# Side-chain swaps in a minibinder against a bacterial acetyltransferase

The target was a bacterial acetyltransferase.

Target sequence: MGNNNLGIEFYNLRHTSLPTLPGNVRLLLKFYSLPFVNKLGWLKKTICKKLNIPLSTQMGQGFYCTSGKLNLGENVSFADTFILDYATVTIGKNVSFSYRNMIITSTHNLDDFSEVIAKPVVIGDYVWITTNVTILPGVTIGSNTVIGAGSVVTKDIPSGVFAVGNPCKVVKEIEFRKNG

Starting binder: SEAEEMFEEIARLFRDGAKLLKKHGGDLNKLYELAREWNQDNEDYYPDLTIYDDPDEEDVEVEVSFRRR

A model of the two together, with the target as the first chain:
Amino acid sequence: MGNNNLGIEFYNLRHTSLPTLPGNVRLLLKFYSLPFVNKLGWLKKTICKKLNIPLSTQMGQGFYCTSGKLNLGENVSFADTFILDYATVTIGKNVSFSYRNMIITSTHNLDDFSEVIAKPVVIGDYVWITTNVTILPGVTIGSNTVIGAGSVVTKDIPSGVFAVGNPCKVVKEIEFRKNG
Amino acid sequence: SEAEEMFEEIARLFRDGAKLLKKHGGDLNKLYELAREWNQDNEDYYPDLTIYDDPDEEDVEVEVSFRRR
């Protein structure tokens, strides 16, 4: 039984292309990666409008998304994160990415490479994705969590933890201070 | 129209981008590459963009011309 309403996308490359941003939007993003040019005030506003993402979003040189399937909370900081969002990437509020991170929503059927399955990625609130992290299709990362450098996140990560490694595994719980 | 707004947006992007890059001593080679890719991808629908970098001038000139087949 197909489950298309759960955000999973199926593409058969014999009959269709993967969805990509319009050419003008791709050009805006490529310009945003040029030194000095990312200081054009109108450029960031235009990109956020075309991608339908909050103006509070911070994008650094090298940031890119393939398809524009982003649902973001306030104050997401991507730095140079590269996103293959052939399925929806949902990120909560106050999430920070350091450098050289990648979010991948798609994989090929190993028995027929023309078949692509894309599964949504979900990241909660108050998450820190550090450096050189790869997040694989269909992963959910819970709120209040830190993903350590060099990790490959292959399975869901619960809320409130520090996790690291390839494959990424929980190392310890992170203590919250909920009351003053 | 949407097409006219898109042309104006793209022309503005190249003009503003080139001006800032030259002002700060930035490398224009990536800009030339982007213009070439745009012209190649859009030759039937959008005007061509040509970038003139005269070393004796402070600004970079971006010319918009329409190619016909």

All structures and binding effects here were computed with a model, and none was measured.

## 1. G17D

Gly17, in the binder's first helix, only grazed target Phe31, Val37 and Leu40. For the G17D variant, predicted binding deteriorated sharply. The model could not place the binder reliably, so there were no new contacts to read. Aspartate probably paid heavily for burying its charge among hydrophobic side chains.

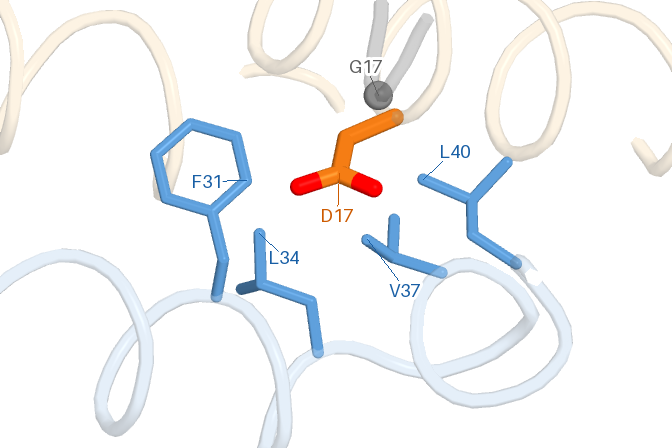
G17D laid onto the earlier pose by target Phe31, Val37 and Leu40, with the old side chain gray, the new one orange and target residues blue. In every panel, a dashed line is a polar contact in that particular model; only those that persist from model to model count as bonds in the text.

## 2. L34Y

Binder Leu34, in the second helix, rested against target Leu27, Lys30 and Phe31. L34Y made predicted binding much weaker, with no dependable bound arrangement. A rigid ring with a polar tip may have been too much for a space that suited leucine.

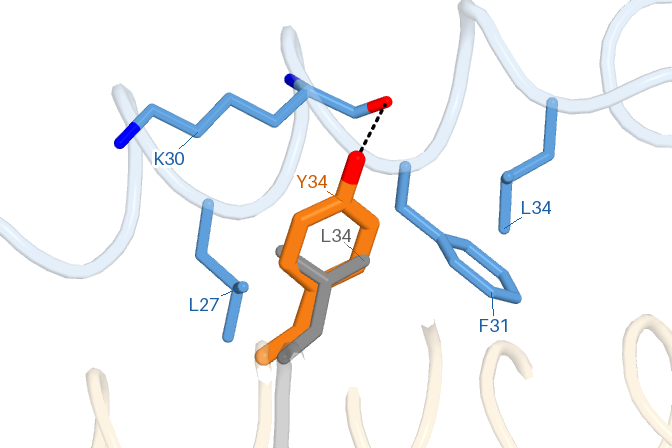
Binder L34Y beside target Leu27, Lys30, Phe31 and Leu34.

## 3. R12H and L34V

Binder Arg12, in the first helix, lay against target Trp42, while binder Leu34 met target Leu27, Lys30 and Phe31. The model reported severely impaired binding for R12H with L34V, and the complex was uncertain. Both replacements are shorter and may have lost contact, and valine favors helices less than leucine does. Neither swap could be blamed alone.

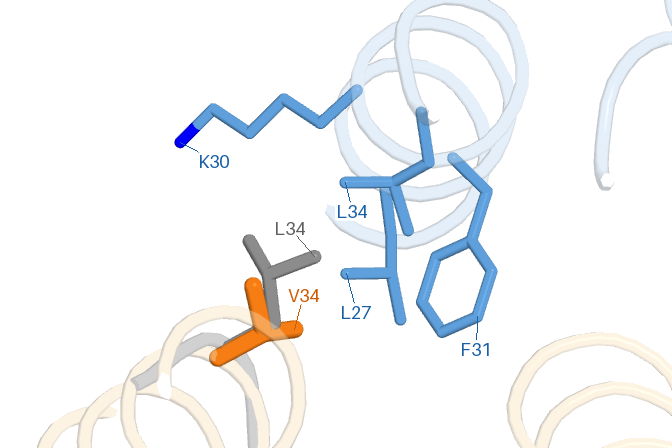
Binder L34V laid onto the earlier pose, with target Leu27, Lys30, Phe31 and Leu34.

## 4. E9K and L34F

Glu9, in the binder's first helix, formed a salt bridge with target Lys50, and binder Leu34 leaned on target Leu27, Lys30 and Phe31. Predicted affinity after E9K and L34F was greatly reduced. No convincing complex emerged. Lysine would turn an attraction into a repulsion, and phenylalanine might crowd its neighbors, so either could explain the loss.

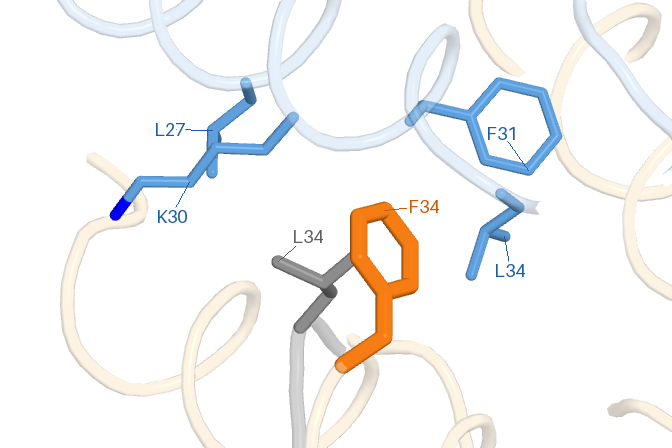
Binder L34F near target Leu27, Lys30, Phe31 and Leu34.

## 5. E9Y and G17L

Binder Glu9 paired with target Lys50, and binder Gly17 sat just within reach of target Phe31, Val37 and Leu40. With E9Y and G17L, modelled binding deteriorated badly and the binder's position became unclear. Tyrosine lacks the charge for the salt bridge, while leucine, though hydrophobic, may have been too large for the gap over glycine.

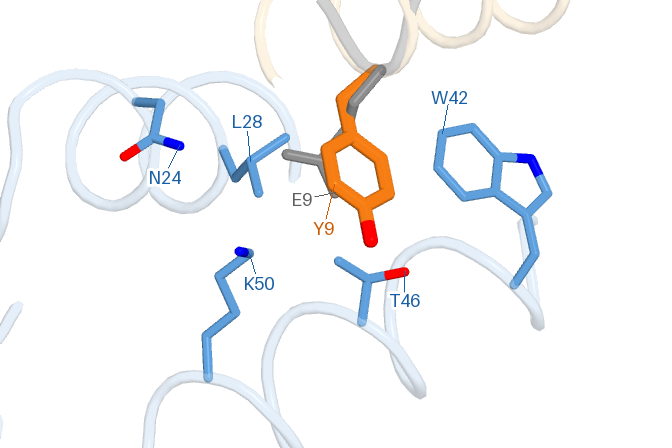
E9Y with target Asn24, Trp42, Thr46 and Lys50.

## 6. G17S and K30V

Binder Gly17 skimmed target Phe31, Val37 and Leu40, and binder Lys30, in the second helix, touched target Leu34. Together, G17S and K30V made predicted binding stronger, and this variant became the current lead.

Ser17 now packed against target Phe31 and Val37, and Val30 kept the contact with target Leu34. Serine plausibly filled a small gap without forcing the helices apart, while valine offered an uncharged, greasy partner to a leucine. Their separate contributions remained unknown.

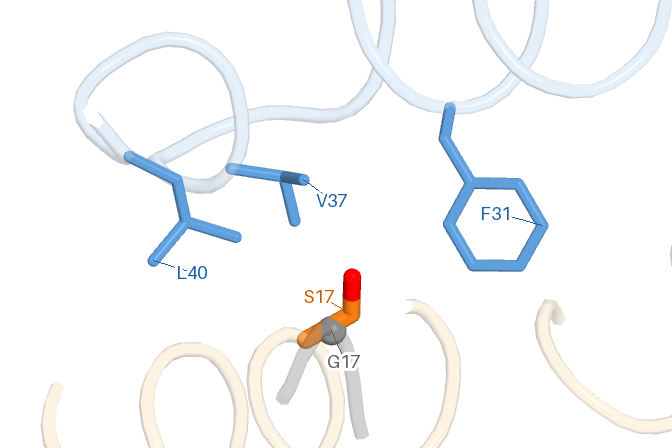
G17S facing target Phe31, Val37 and Leu40.

## 7. S17N and D41S

In the current lead, Ser17 nestled against target Phe31 and Val37, and Asp41, in the binder's second helix, formed a salt bridge with target Arg26. The model returned greatly impaired binding for S17N with D41S, without a trustworthy structure. Asparagine may have been too large and polar for that hydrophobic spot, and serine at 41 gave up the charge pair.

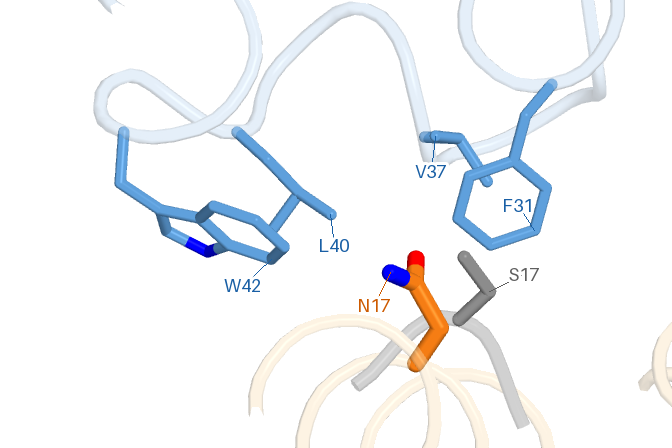
S17N among target Phe31, Val37, Leu40 and Trp42.

## 8. E9H and R12Y

These swaps replaced binder Glu9, the partner of target Lys50, and binder Arg12, which lay on target Trp42. Computed affinity fell steeply, and the model found no reliable placement. Histidine is mostly neutral and would not preserve the salt bridge. Tyrosine may also have fitted the tryptophan less well than flexible arginine did.

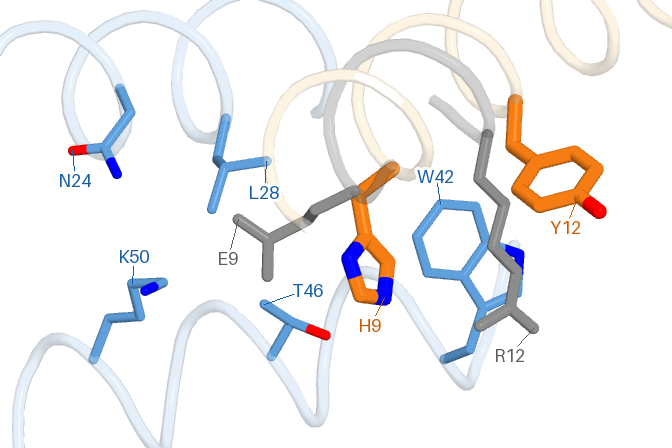
E9H and R12Y with target Asn24, Leu28, Trp42, Thr46 and Lys50.

## 9. E9D

E9D kept the charge that binder Glu9 presented to target Lys50 and shortened the side chain by one carbon. For this variant, binding was predicted to deteriorate greatly. Asp9 only brushed target Trp42 and Thr46, and the salt bridge was gone. Because this swap came alone, it suggested that a negative charge is not enough here: the side chain also needs glutamate's reach.

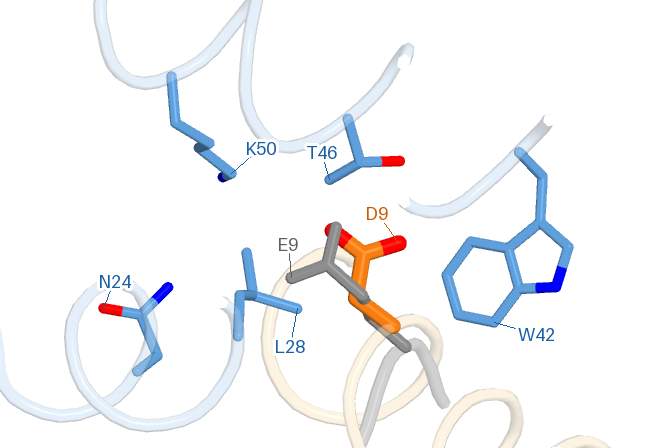
E9D with target Trp42, Thr46 and Lys50.

## 10. F14S and D41S

Binder Phe14, in the first helix, contacted target Phe31, and binder Asp41 paired with target Arg26. F14S and D41S made modelled binding far weaker and left the complex unresolved. Losing an aromatic contact and a salt bridge together was the likely cause. D41S had also been in variant 7, but was never tested alone.

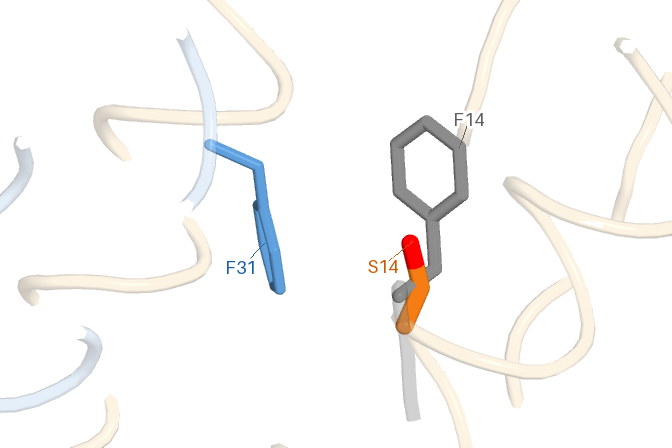
F14S opposite target Phe31.

## 11. L13M and E37M

Leu13, in the binder's first helix, sat among target Leu27, Leu28, Phe31, Trp42 and Leu43. Binder Glu37, in the second, made a salt bridge with target Lys30. The prediction for L13M with E37M was heavily impaired binding, with no clear docking. Unbranched methionine may have filled leucine's pocket poorly, and at 37 it had no charge to offer the lysine.

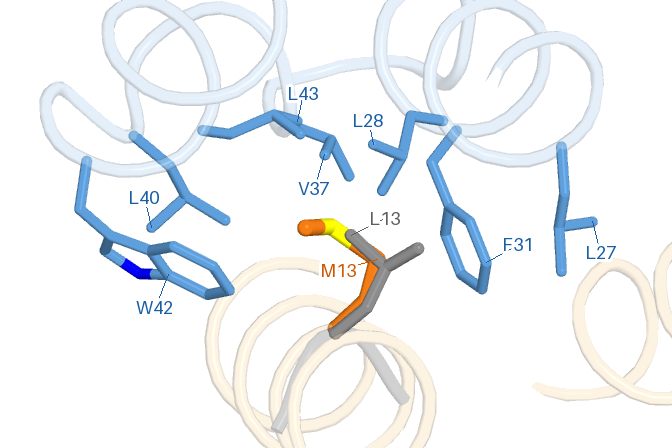
L13M surrounded by target Leu27, Leu28, Phe31, Trp42 and Leu43.

## 12. L20V

Binder Leu20, in the first helix, touched target Leu40. Predicted affinity after L20V improved, and the swap joined the current lead. Val20 kept the contact with target Leu40 and added target Phe36, both loop residues. Valine branches close to the backbone, and that compact shape probably let the loop settle better against the helix.

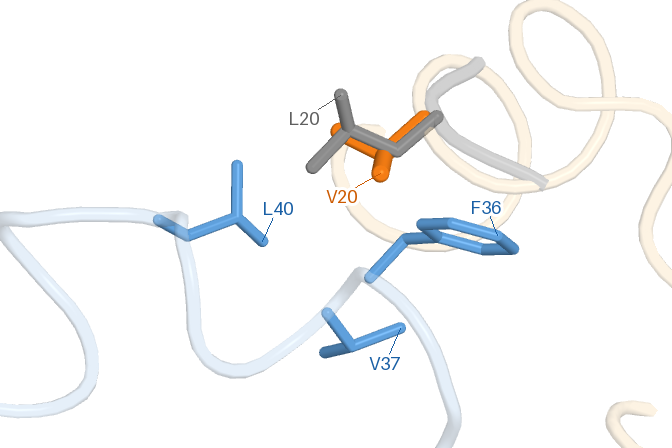
L20V next to target Phe36, Val37 and Leu40.

## 13. F14Y and P47Q

Binder Phe14 rested on target Phe31, while Pro47, in the binder's first strand, had no consistent target contact. For the variant with F14Y and P47Q, predicted binding improved, so both swaps were carried forward.

Tyr14 still met target Phe31, and Gln47 lightly touched target Leu27. Unlike the serine tried earlier, tyrosine preserved the aromatic ring. These small contact changes did not clearly explain the gain or show which swap supplied it.

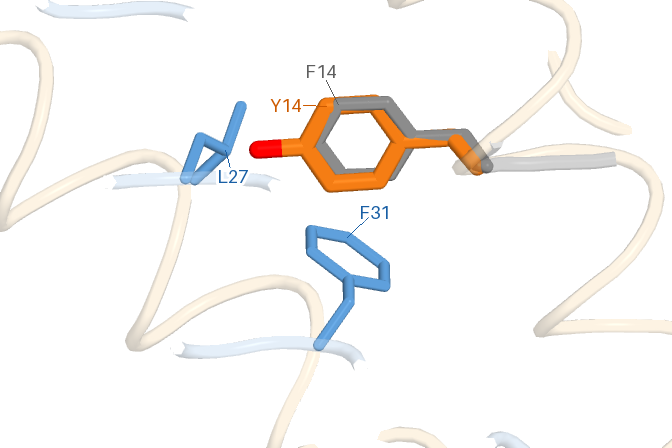
F14Y with target Leu27 and Phe31.

## 14. E43P

Glu43, in a binder loop, made no lasting contact with the target. E43P left predicted binding about the same, and the current lead kept its glutamate. Pro43 did not engage the target either. The loop presumably tolerated proline's restricted backbone at this position.

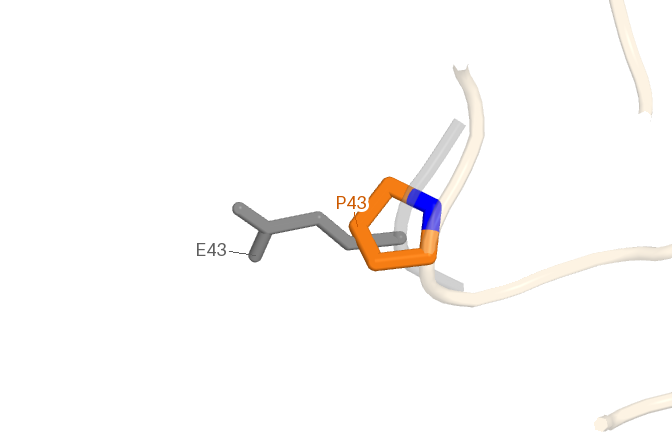
E43P, with no target residue close enough to draw.

## 15. N42E and S65T

Neither Asn42, in the same binder loop, nor Ser65, in the binder's second strand, regularly touched the target. The model gave strongly impaired binding for N42E with S65T and could not settle on a complex. Contacts did not explain this, although an effect on the binder's own fold was possible.

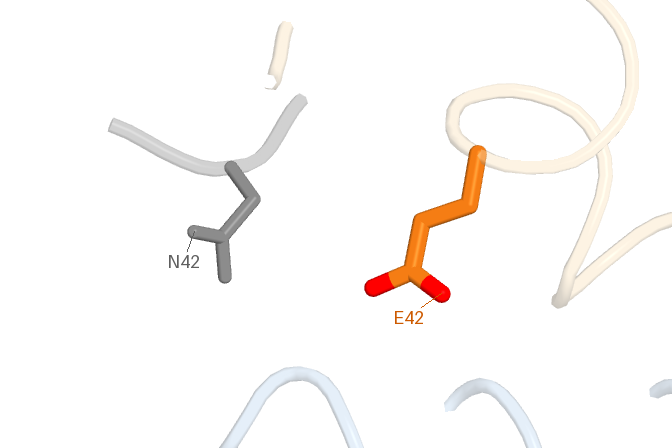
N42E laid onto the earlier pose, with no target residue near enough to show.

## 16. E33Q and N42E

Binder Glu33, in the second helix, lacked a persistent target partner, as did binder Asn42. Expected affinity after E33Q and N42E was much reduced, again with no credible structure. The swap shared with the previous variant made N42E the main suspect, though it was never isolated. Asparagine often supports the turn at the end of a helix, a job glutamate may have done poorly.

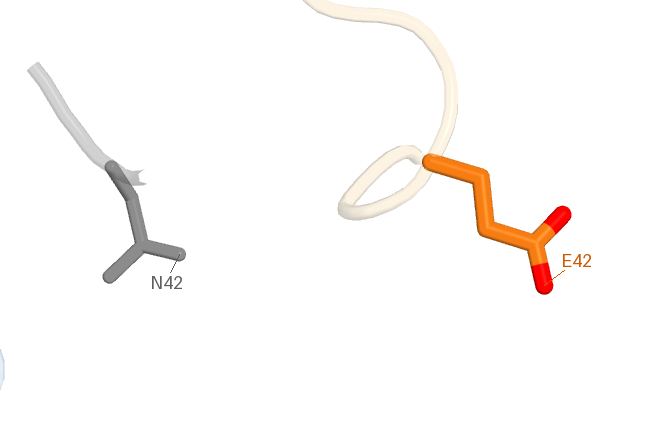
N42E from this variant overlaid on the earlier pose, with no target residue within drawing range.

## 17. L13Q and E37R

Binder Leu13 occupied the pocket of target Leu27, Leu28, Phe31, Trp42 and Leu43, and binder Glu37 paired with target Lys30. L13Q and E37R made predicted binding far weaker, with no reliable contacts to inspect. Glutamine would put a polar amide in an oily pocket, and arginine would face another positive charge. Either could have caused the loss.

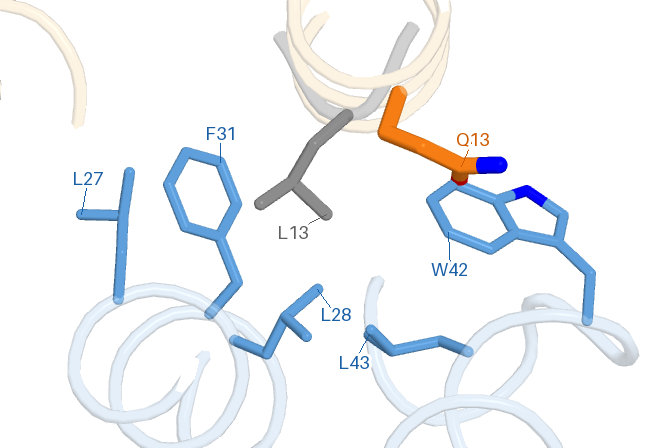
L13Q laid onto the earlier pose among target Leu27, Leu28, Phe31, Trp42 and Leu43.

## The final design and what the target favors

The best design was variant 13, which carried F14Y, G17S, L20V, K30V and P47Q. Its predicted binding was far better than that of the starting binder, and its interface was modelled with confidence.

Final binder: SEAEEMFEEIARLYRDSAKVLKKHGGDLNVLYELAREWNQDNEDYYQDLTIYDDPDEEDVEVEVSFRRR

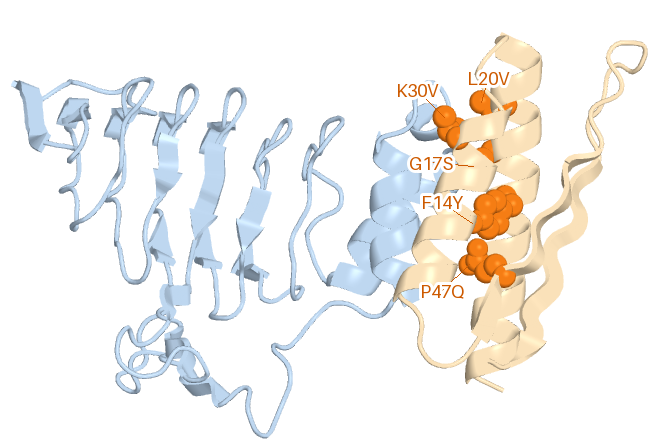
The whole final complex, with the target pale blue, the binder pale orange and the side chains that differ from the start as orange spheres.

The predictions favored a closely fitted, mostly hydrophobic center around target Phe31. On the binder, that meant leucine at 13, an aromatic ring at 14, and leucines at 31 and 34. Small serine suited binder position 17, valine at 20 fitted the target's Phe36 and Leu40 loop, and valine at 30 served against target Leu34. Binder Met6, Ile10, Asp16, Leu21, His24 and Trp38 also lined the interface, but like Leu31 they were never varied.

Around that center, the favored designs kept binder Glu9 for target Lys50, binder Glu37 for target Lys30, and binder Arg12 against target Trp42. The evidence was cleanest for Glu9, where even aspartate seemed too short. Binder positions 12, 13, 37 and 41 changed only in double swaps, so the case for keeping them was less direct.

The predictions argued against charge or bulk at binder position 17, aromatic rings at 34, and removing or reversing the salt-bridge charges. They also favored leaving binder Asn42 alone, even though it had no regular contact with the target.